The target is the KEOPS complex Pcc1-like subunit from Thermoplasma.

Target sequence: MQVKLYLDGYQYRILRPDVEGRYGKADVSLHSEGGSFYIYIEAPDTGSLRTSLSSIARLFHVIDRMEGLING

Starting nanobody, numbered sequentially along the chain: EVQLVESGGGLVQAGDSLRLSCTASGRISSTSILAWFRQAPGKEREFVSVIRWGGGSTDYADSVRGRFSISADSAKNTVYLQMNSLKPEDTAVYYCAVGLGVFVSGGGFEELYLHWGQGTQVTVSS

Structure prediction before any mutation:
Amino acid sequence: MQVKLYLDGYQYRILRPDVEGRYGKADVSLHSEGGSFYIYIEAPDTGSLRTSLSSIARLFHVIDRMEGLING
Amino acid sequence: EVQLVESGGGLVQAGDSLRLSCTASGRISSTSILAWFRQAPGKEREFVSVIRWGGGSTDYADSVRGRFSISADSAKNTVYLQMNSLKPEDTAVYYCAVGLGVFVSGGGFEELYLHWGQGTQVTVSS
Repeated sequence: MQVKLYLDGYQYRILRPDVEGRYGKADVSLHSEGGSFYIYIEAPDTGSLRTSLSSIARLFHVIDRMEGLING
Repeated sequence: EVQLVESGGGLVQAGDSLRLSCTASGRISSTSILAWFRQAPGKEREFVSVIRWGGGSTDYADSVRGRFSISADSAKNTVYLQMNSLKPEDTAVYYCAVGLGVFVSGGGFEELYLHWGQGTQVTVSS
């Protein structure tokens, strides 16, 4: 199963050091192509996909909180 | 953080139409998706429809395709669900959610959604 999660430029820059790797059975990589930024997830099954999505969502919660602190 | 408030629910008869609204109180990335889910009593929450915030791409659960329409008004930070030809089976609490952008299948994965509204009740009597 393969999924692309599209990012804006800010999200891409912030996530770049920390997002790539193996999340259980899923492989997660970060890409920049033709002006588009995205996370690519390759997982063997739906359960592994859900696990990786949950982990990535936690990172986005942190980014949202930091954006509020920086901009406030 | 983003807060979502649903409105427009109510009691209607089978065959009627109803329009739900979901207003966000913060910035939504152009790459985000917004979705409607619903939960009937005693059942698991299920995907209804999704729209990409910046691009307008949409998708629907098979059970509502052709009857429901999702749309967005970025100036008002609002997403709508137009529900036509309502059936008793559509009775549920309807939730709005905002999540990580995806175009290809996966909009129905609840794990994508970072923020959820409190829900609005829709009841369709026969």

All structures and binding effects described here are computed; none come from measurements.

## Design 1: Three CDR3 positions

How does predicted binding shift, if at all, with Gly101Met, Phe109Leu and Leu112Tyr in the binder? It shifts downward, so the starting design remains the baseline.

In that baseline, Gly101 forms a backbone hydrogen bond with target Tyr6. Phe109 rests against the target's helical Leu49, Arg50 and Leu53, and Leu112 also meets Leu53. The variant has no reliable pose, and no single substitution can be blamed.

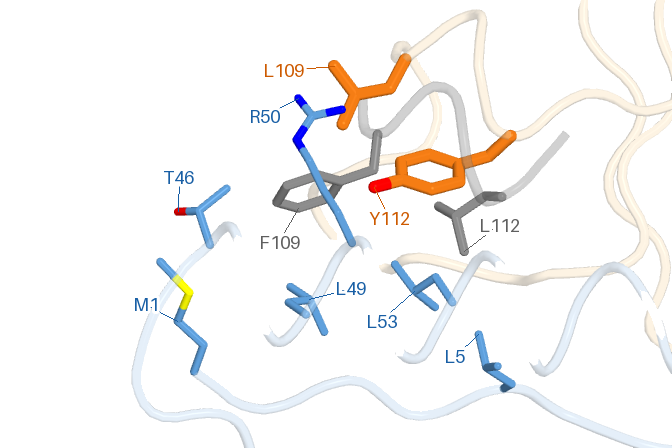
Phe109Leu and Leu112Tyr near target Leu49, Arg50 and Leu53, with old side chains gray, new ones orange and target residues blue. Each close-up shows one of several predicted models, with close polar atoms joined by dashes; the text counts only contacts that most of the models share.

## Design 2: Across CDR3

Is a variant with Gly101Gln, Ser105Asp, Phe109Trp and His115Val predicted to bind more tightly than the baseline? No; it is expected to bind more weakly.

Ser105 has no lasting contact to lose, while His115 only grazes target His61 and Asp64. The variant's placement is uncertain. Both losing designs replace Gly101, so a side chain there may crowd the target's strand, though neither isolates this.

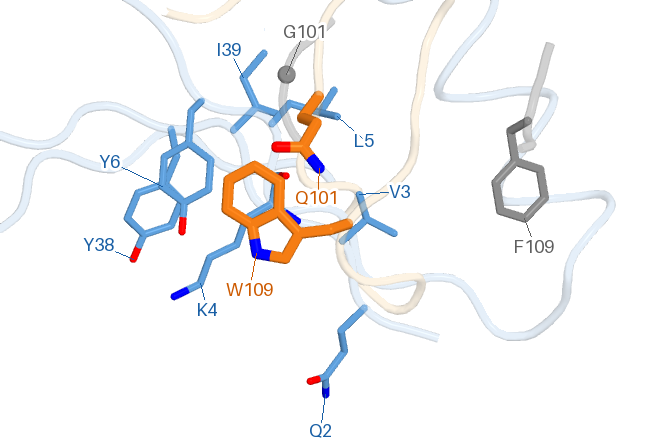
Phe109Trp and Gly101Gln, overlaid on the earlier pose, with target Val3, Leu5 and Tyr6.

## Design 3: Position 114

Is predicted binding diminished with Leu114Lys? Yes, it is.

Leu114 in CDR3 lies against Ala57, Phe60 and His61 on a target helix. With lysine, no dependable pose emerges. A long, charged side chain probably suits this largely nonpolar patch poorly.

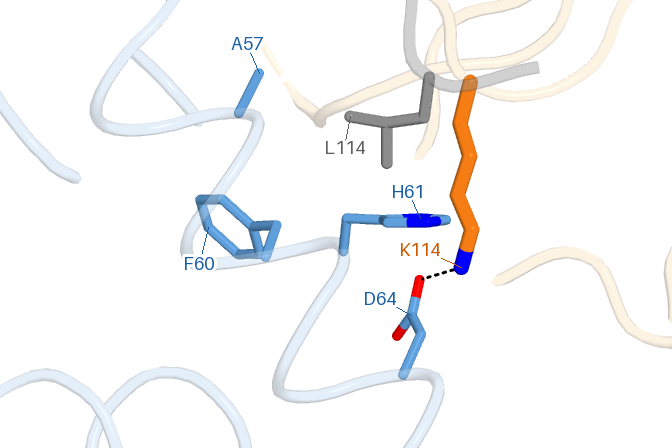
Leu114Lys beside target Ala57, Phe60, His61 and Asp64.

## Design 4: Position 111

Is Glu111Ile likely to hurt the interaction? No, the prediction stays about the same, and the baseline is kept.

Glu111 in CDR3 forms a salt bridge with target Arg50 and also touches Leu53. Isoleucine cannot supply that charge pairing, but its pose is too uncertain to show whether anything compensates.

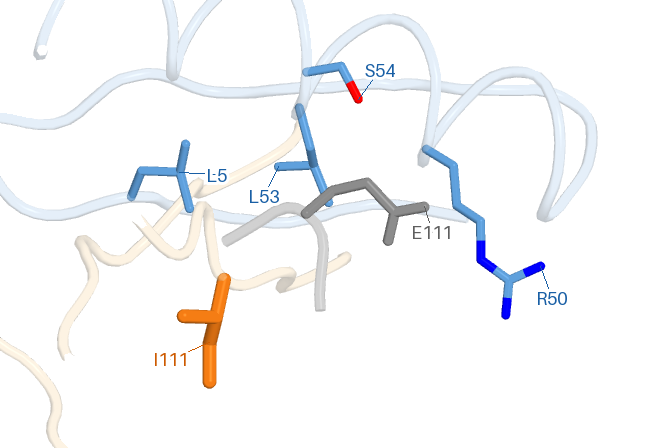
Glu111Ile, overlaid on the earlier pose, near target Arg50, Leu53 and Ser54.

## Design 5: Position 103

Does Phe103Tyr improve, impair or maintain predicted binding? It likely maintains it, and is not adopted.

Phe103 in CDR3 leans on target Tyr6, whereas tyrosine, with its added hydroxyl, only brushes it. This ring contact seems to contribute little.

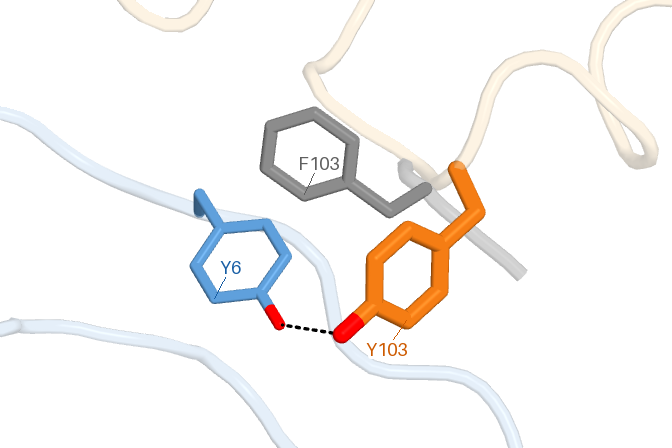
Phe103Tyr beside target Tyr6.

## Design 6: Position 52

How does modelled binding shift with Arg52Asn? It hardly shifts, so the baseline stands.

Arg52 reaches from CDR2 to target Tyr6, and the shorter asparagine makes no persistent contact. Again, packing against Tyr6 looks dispensable.

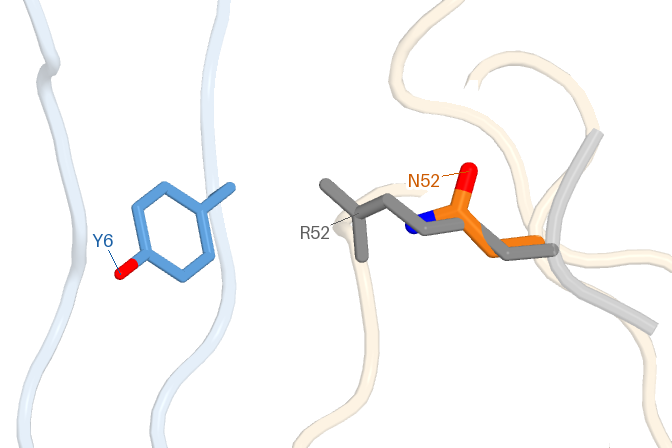
Arg52Asn near target Tyr6.

## Design 7: Position 109

Is the Phe109Trp variant predicted to bind more tightly? Yes, and it becomes the baseline.

Tryptophan keeps phenylalanine's contacts with target Leu49, Arg50 and Leu53 and extends to Thr46. Its broader ring plausibly covers more of the helix, outweighing the lost packing of binder Arg52 on Tyr6 and binder Glu111 on Leu53. The same substitution was in Design 2, where its companions apparently masked the benefit.

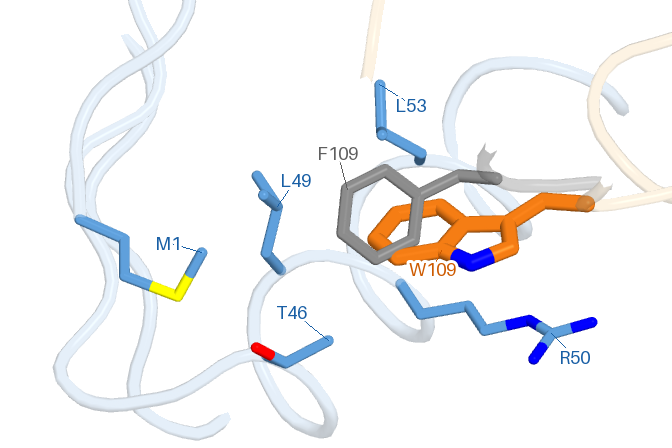
Phe109Trp against target Thr46, Leu49, Arg50 and Leu53.

## Design 8: Positions 102, 106 and 114

Is predicted binding diminished by Val102Gly, Gly106Tyr and Leu114Ser together? No; it is enhanced, and all three enter the baseline.

Position 102 gives up packing on target Val3 and Leu5, while Tyr106 newly skims Val3. Ser114 retains leucine's contacts with target Ala57 and Phe60, and a backbone hydrogen bond links it to His61.

Elsewhere, the binder's framework residues Glu1 and Val2 engage target Arg65 and Asp64, respectively, while binder Gly101 loses its bond to Tyr6. The binder seems to settle differently, and no one substitution earns the credit.

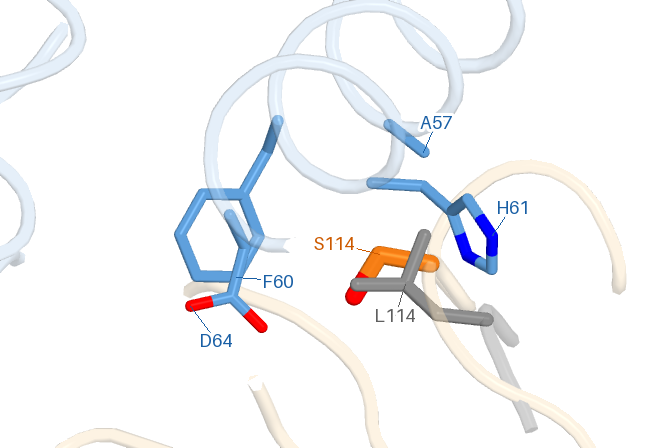
Leu114Ser beside target Ala57, Phe60, His61 and Asp64.

## Design 9: Position 31

Is Thr31Leu likely to hurt the interaction? Yes, predicted binding falls sharply.

Thr31 in CDR1 nestles against target Tyr6 and hydrogen-bonds to its backbone. Leucine is bulkier and has no hydroxyl, and the variant lacks a trustworthy pose. A small polar residue probably fits this spot better.

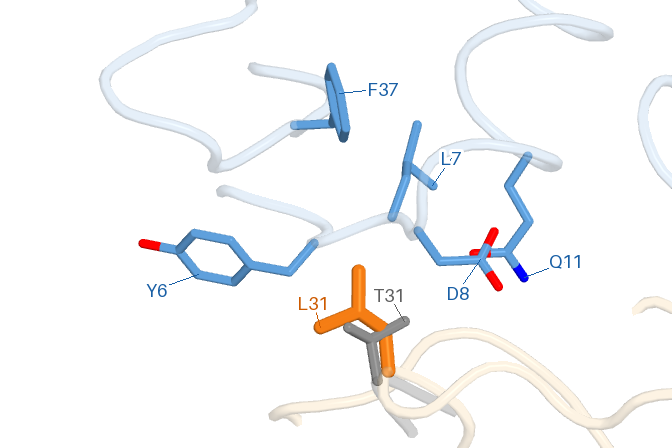
Thr31Leu, overlaid on the earlier pose, near target Tyr6, Leu7, Asp8 and Gln11.

## Design 10: Position 106

Does Tyr106Phe improve, impair or maintain predicted binding? It likely impairs it.

Removing the hydroxyl ends the binder's faint contact with target Val3. So slight a contact does not readily explain the decline.

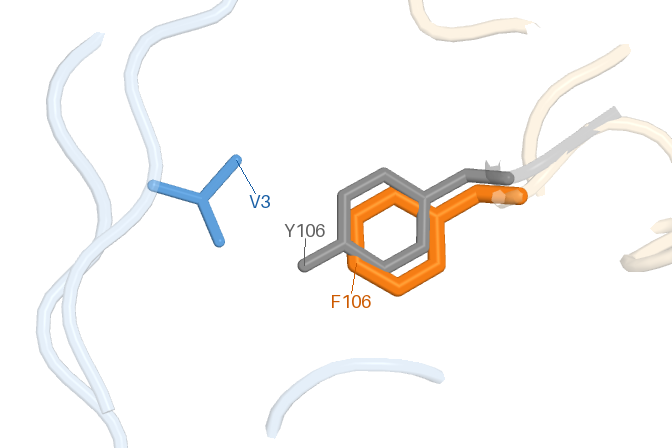
Tyr106Phe near target Val3.

## Design 11: Position 114 again

How does predicted binding shift with Ser114Gly? It shifts far downward.

Glycine preserves the backbone hydrogen bond with target His61 but loses the packing on Ala57 and Phe60. Binder Val2 also releases target Asp64, and binder His115 leaves Phe60 and Asp64. Even a small side chain may steady this region, whereas glycine adds flexibility.

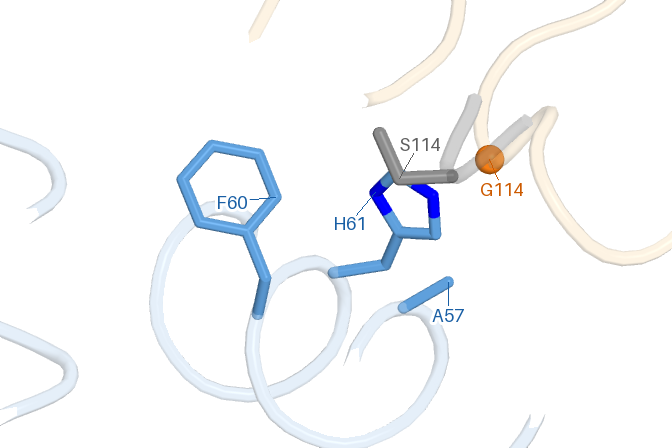
Ser114Gly beside target Ala57, Phe60 and His61.

## Design 12: The middle of CDR3

Is a variant with Tyr106Asp, Gly108Ser, Trp109Ile and Glu110Gln expected to bind more tightly? No; predicted binding is weaker.

Isoleucine merely grazes target Arg50 and Leu53, where tryptophan spans the patch from Thr46 to Leu53. Asp106 loses target Val3, and positions 108 and 110 stay unengaged. Binder Gly101 regains its bond to Tyr6, but that is not enough. Losing the large ring is a plausible cause, though not an isolated one.

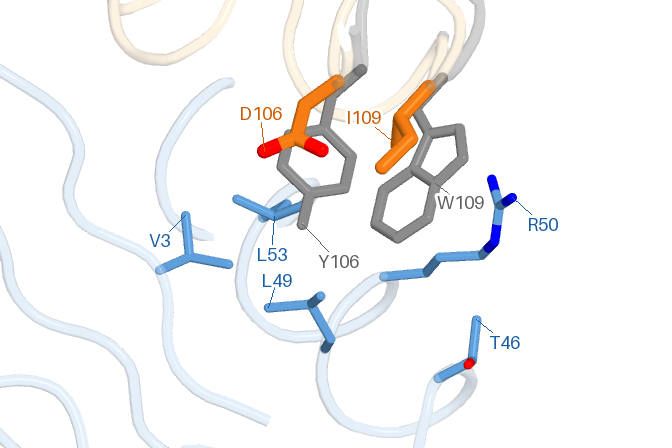
Trp109Ile and Tyr106Asp with target Val3, Thr46, Leu49, Arg50 and Leu53.

## Design 13: One change in each CDR

Is predicted binding diminished with Leu34Phe, Arg52Ser and Trp109Val? Yes, greatly.

Positions 34 and 52 make no sustained target contact before or after, although they could affect loop shape. Valine, like isoleucine, scarcely reaches target Arg50 and Leu53. Hydrophobicity at 109 appears insufficient without size.

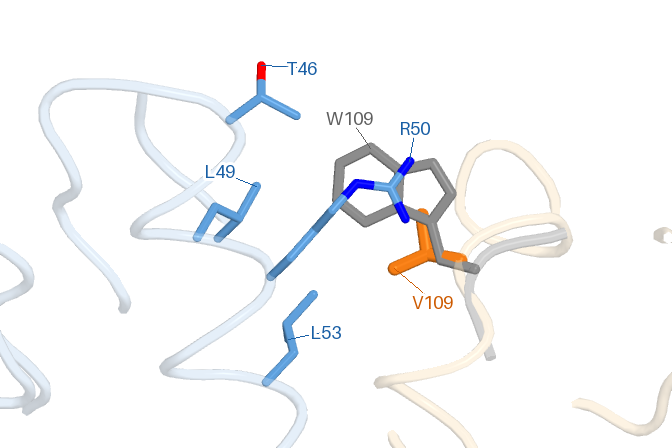
Trp109Val near target Thr46, Leu49, Arg50 and Leu53.

## Design 14: Position 32

Is Ser32Asn likely to hurt the interaction? No, it is predicted to help, and it joins the baseline.

Ser32 in CDR1 only brushes target Gln11, while asparagine's longer amide side chain probably provides the reach for the hydrogen bond that now forms. Next door, binder Thr31 trades its bond to the Tyr6 backbone for packing on target Asp8.

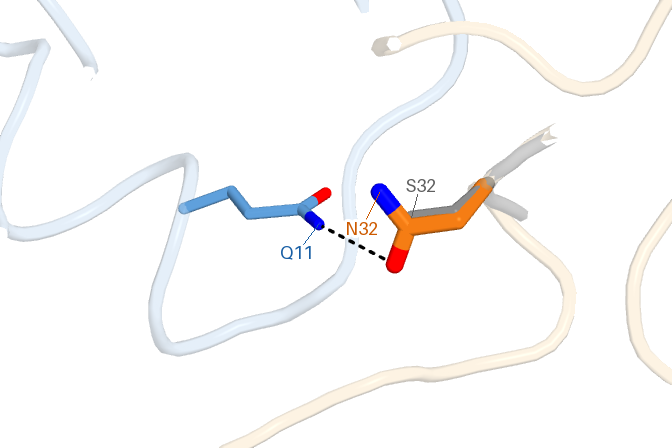
Ser32Asn beside target Gln11.

## Design 15: Nonpolar and polar exchanges

Do Leu100His, Phe103Tyr, Trp109Glu and Glu111Leu together improve, impair or maintain predicted binding? They likely impair it severely.

In the baseline, Leu100 sits against target Leu7, Gln11 and Phe60, and Phe103 against Tyr6. The variant makes Leu100 polar, replaces the ring at 109 with a charge and removes Glu111's salt bridge partner for target Arg50. With no credible pose, these effects cannot be separated.

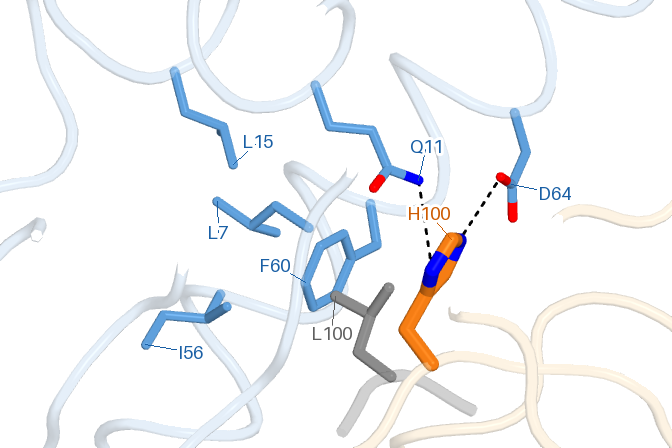
Leu100His near target Leu7, Gln11 and Phe60.

## Design 16: Positions 29, 103 and 109

How does predicted binding shift with Ser29His, Phe103Ser and Trp109Glu? It drops steeply.

Ser29 in CDR1 hydrogen-bonds to target Asp8 in the baseline, and both aromatic residues being replaced lie against the target. The variant's pose is unresolved. Glutamate at 109 might seem a partner for target Arg50, but it would also face Leu49 and Leu53, and both designs carrying it fare badly.

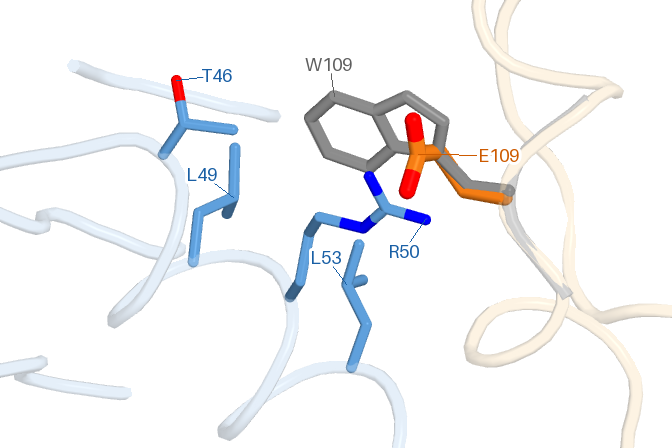
Trp109Glu, overlaid on the earlier pose, near target Thr46, Leu49, Arg50 and Leu53.

## Design 17: Position 111 again

Is the Glu111Gln variant predicted to bind more tightly? No; its modelled binding is much weaker.

Glutamine keeps the packing on target Arg50, Leu53 and Ser54 but loses the salt bridge. That may matter in this baseline, yet the uncharged isoleucine was tolerated in Design 4, so charge alone is an incomplete explanation.

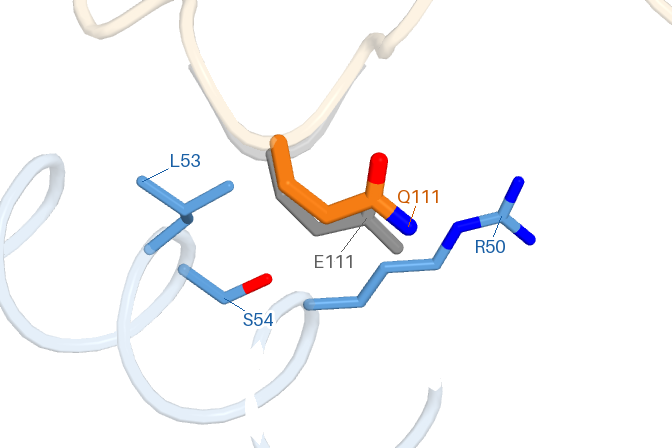
Glu111Gln beside target Arg50, Leu53 and Ser54.

## Design 18: Positions 104 to 111

Is predicted binding diminished with Val104Thr, Tyr106Val, Gly107Asp and Glu111Gln? No; it is enhanced, and all four pass into the baseline.

Thr104 gains contact with target Val3, and Val106 touches both Val3 and Leu53, where tyrosine met only Val3. Asp107 has no steady partner, while binder Leu112 picks up target Leu5. In place of the salt bridge, Gln111 hydrogen-bonds to target Arg50 and pairs backbone to backbone with Ser54.

Since Glu111Gln alone was harmful, its companions presumably reshape the loop enough to accommodate it.

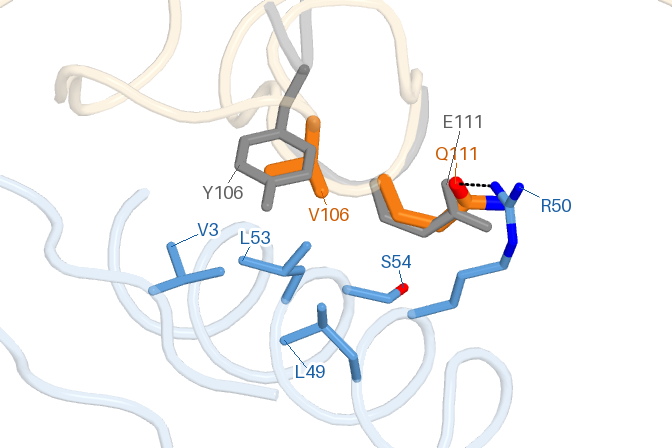
Glu111Gln and Tyr106Val with target Val3, Arg50, Leu53 and Ser54.

## Design 19: Positions 27, 32 and 103

Are Arg27Pro, Asn32Gly and Phe103Leu likely to hurt the interaction? Yes, the predicted loss is large.

Pro27 gives up arginine's packing on target Tyr10, and Gly32 loses the hydrogen bond to Gln11. Position 103 is disengaged with either residue. Other contacts come and go, including a restored bond from binder Thr31 to the Tyr6 backbone, but a weakened CDR1 grip is the likeliest reading.

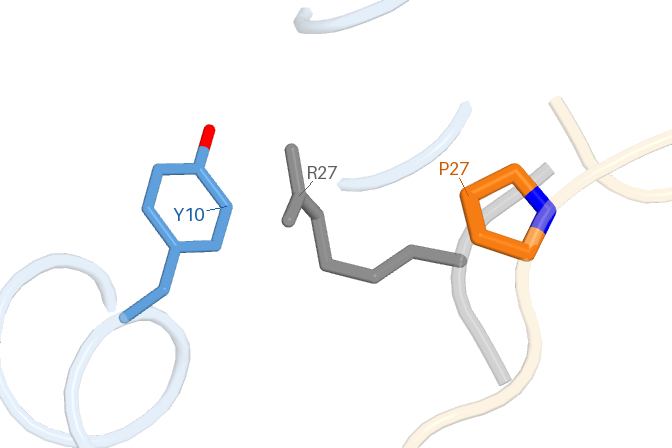
Arg27Pro near target Tyr10.

## What the predictions favor

Design 18 is the best overall, with a confidently modelled interface and far better predicted binding than the start. It carries Ser32Asn, Val102Gly, Val104Thr, Gly106Val, Gly107Asp, Phe109Trp, Glu111Gln and Leu114Ser.

Its sequence: EVQLVESGGGLVQAGDSLRLSCTASGRISSTNILAWFRQAPGKEREFVSVIRWGGGSTDYADSVRGRFSISADSAKNTVYLQMNSLKPEDTAVYYCAVGLGGFTSVDGWEQLYSHWGQGTQVTVSS

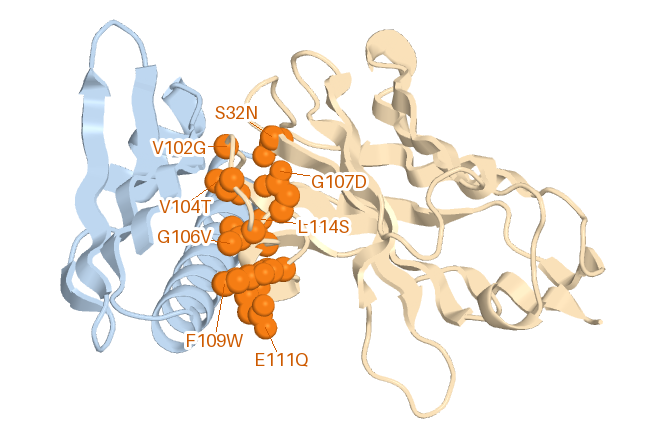
The final complex, with the target pale blue, the binder pale orange and side chains that differ from the start as orange spheres.

The predictions favor a large aromatic residue at binder position 109, covering target Thr46, Leu49, Arg50 and Leu53. Nearby, compact Thr104 and Val106 meet target Val3, and Gln111 suits Arg50 and Ser54, but only alongside the accompanying loop changes. Nonpolar Leu100 covers target Leu7 and Phe60, while Gly101 bonds to the Tyr6 backbone. Ser114 rests on target Ala57, with binder His115 engaging Phe60, His61 and Asp64.

In CDR1, they favor small hydrogen-bonding side chains: Ser29, Thr31 and Asn32 facing target Asp8 and Gln11. Packing on Tyr6 from binder positions 52 and 103 appears optional.

They disfavor leucine at 31, lysine or glycine at 114, phenylalanine in place of tyrosine at 106, and glutamine at 111 on its own. Smaller or charged residues at 109 and replacements for Gly101 also look best avoided, although that evidence comes only from combined substitutions.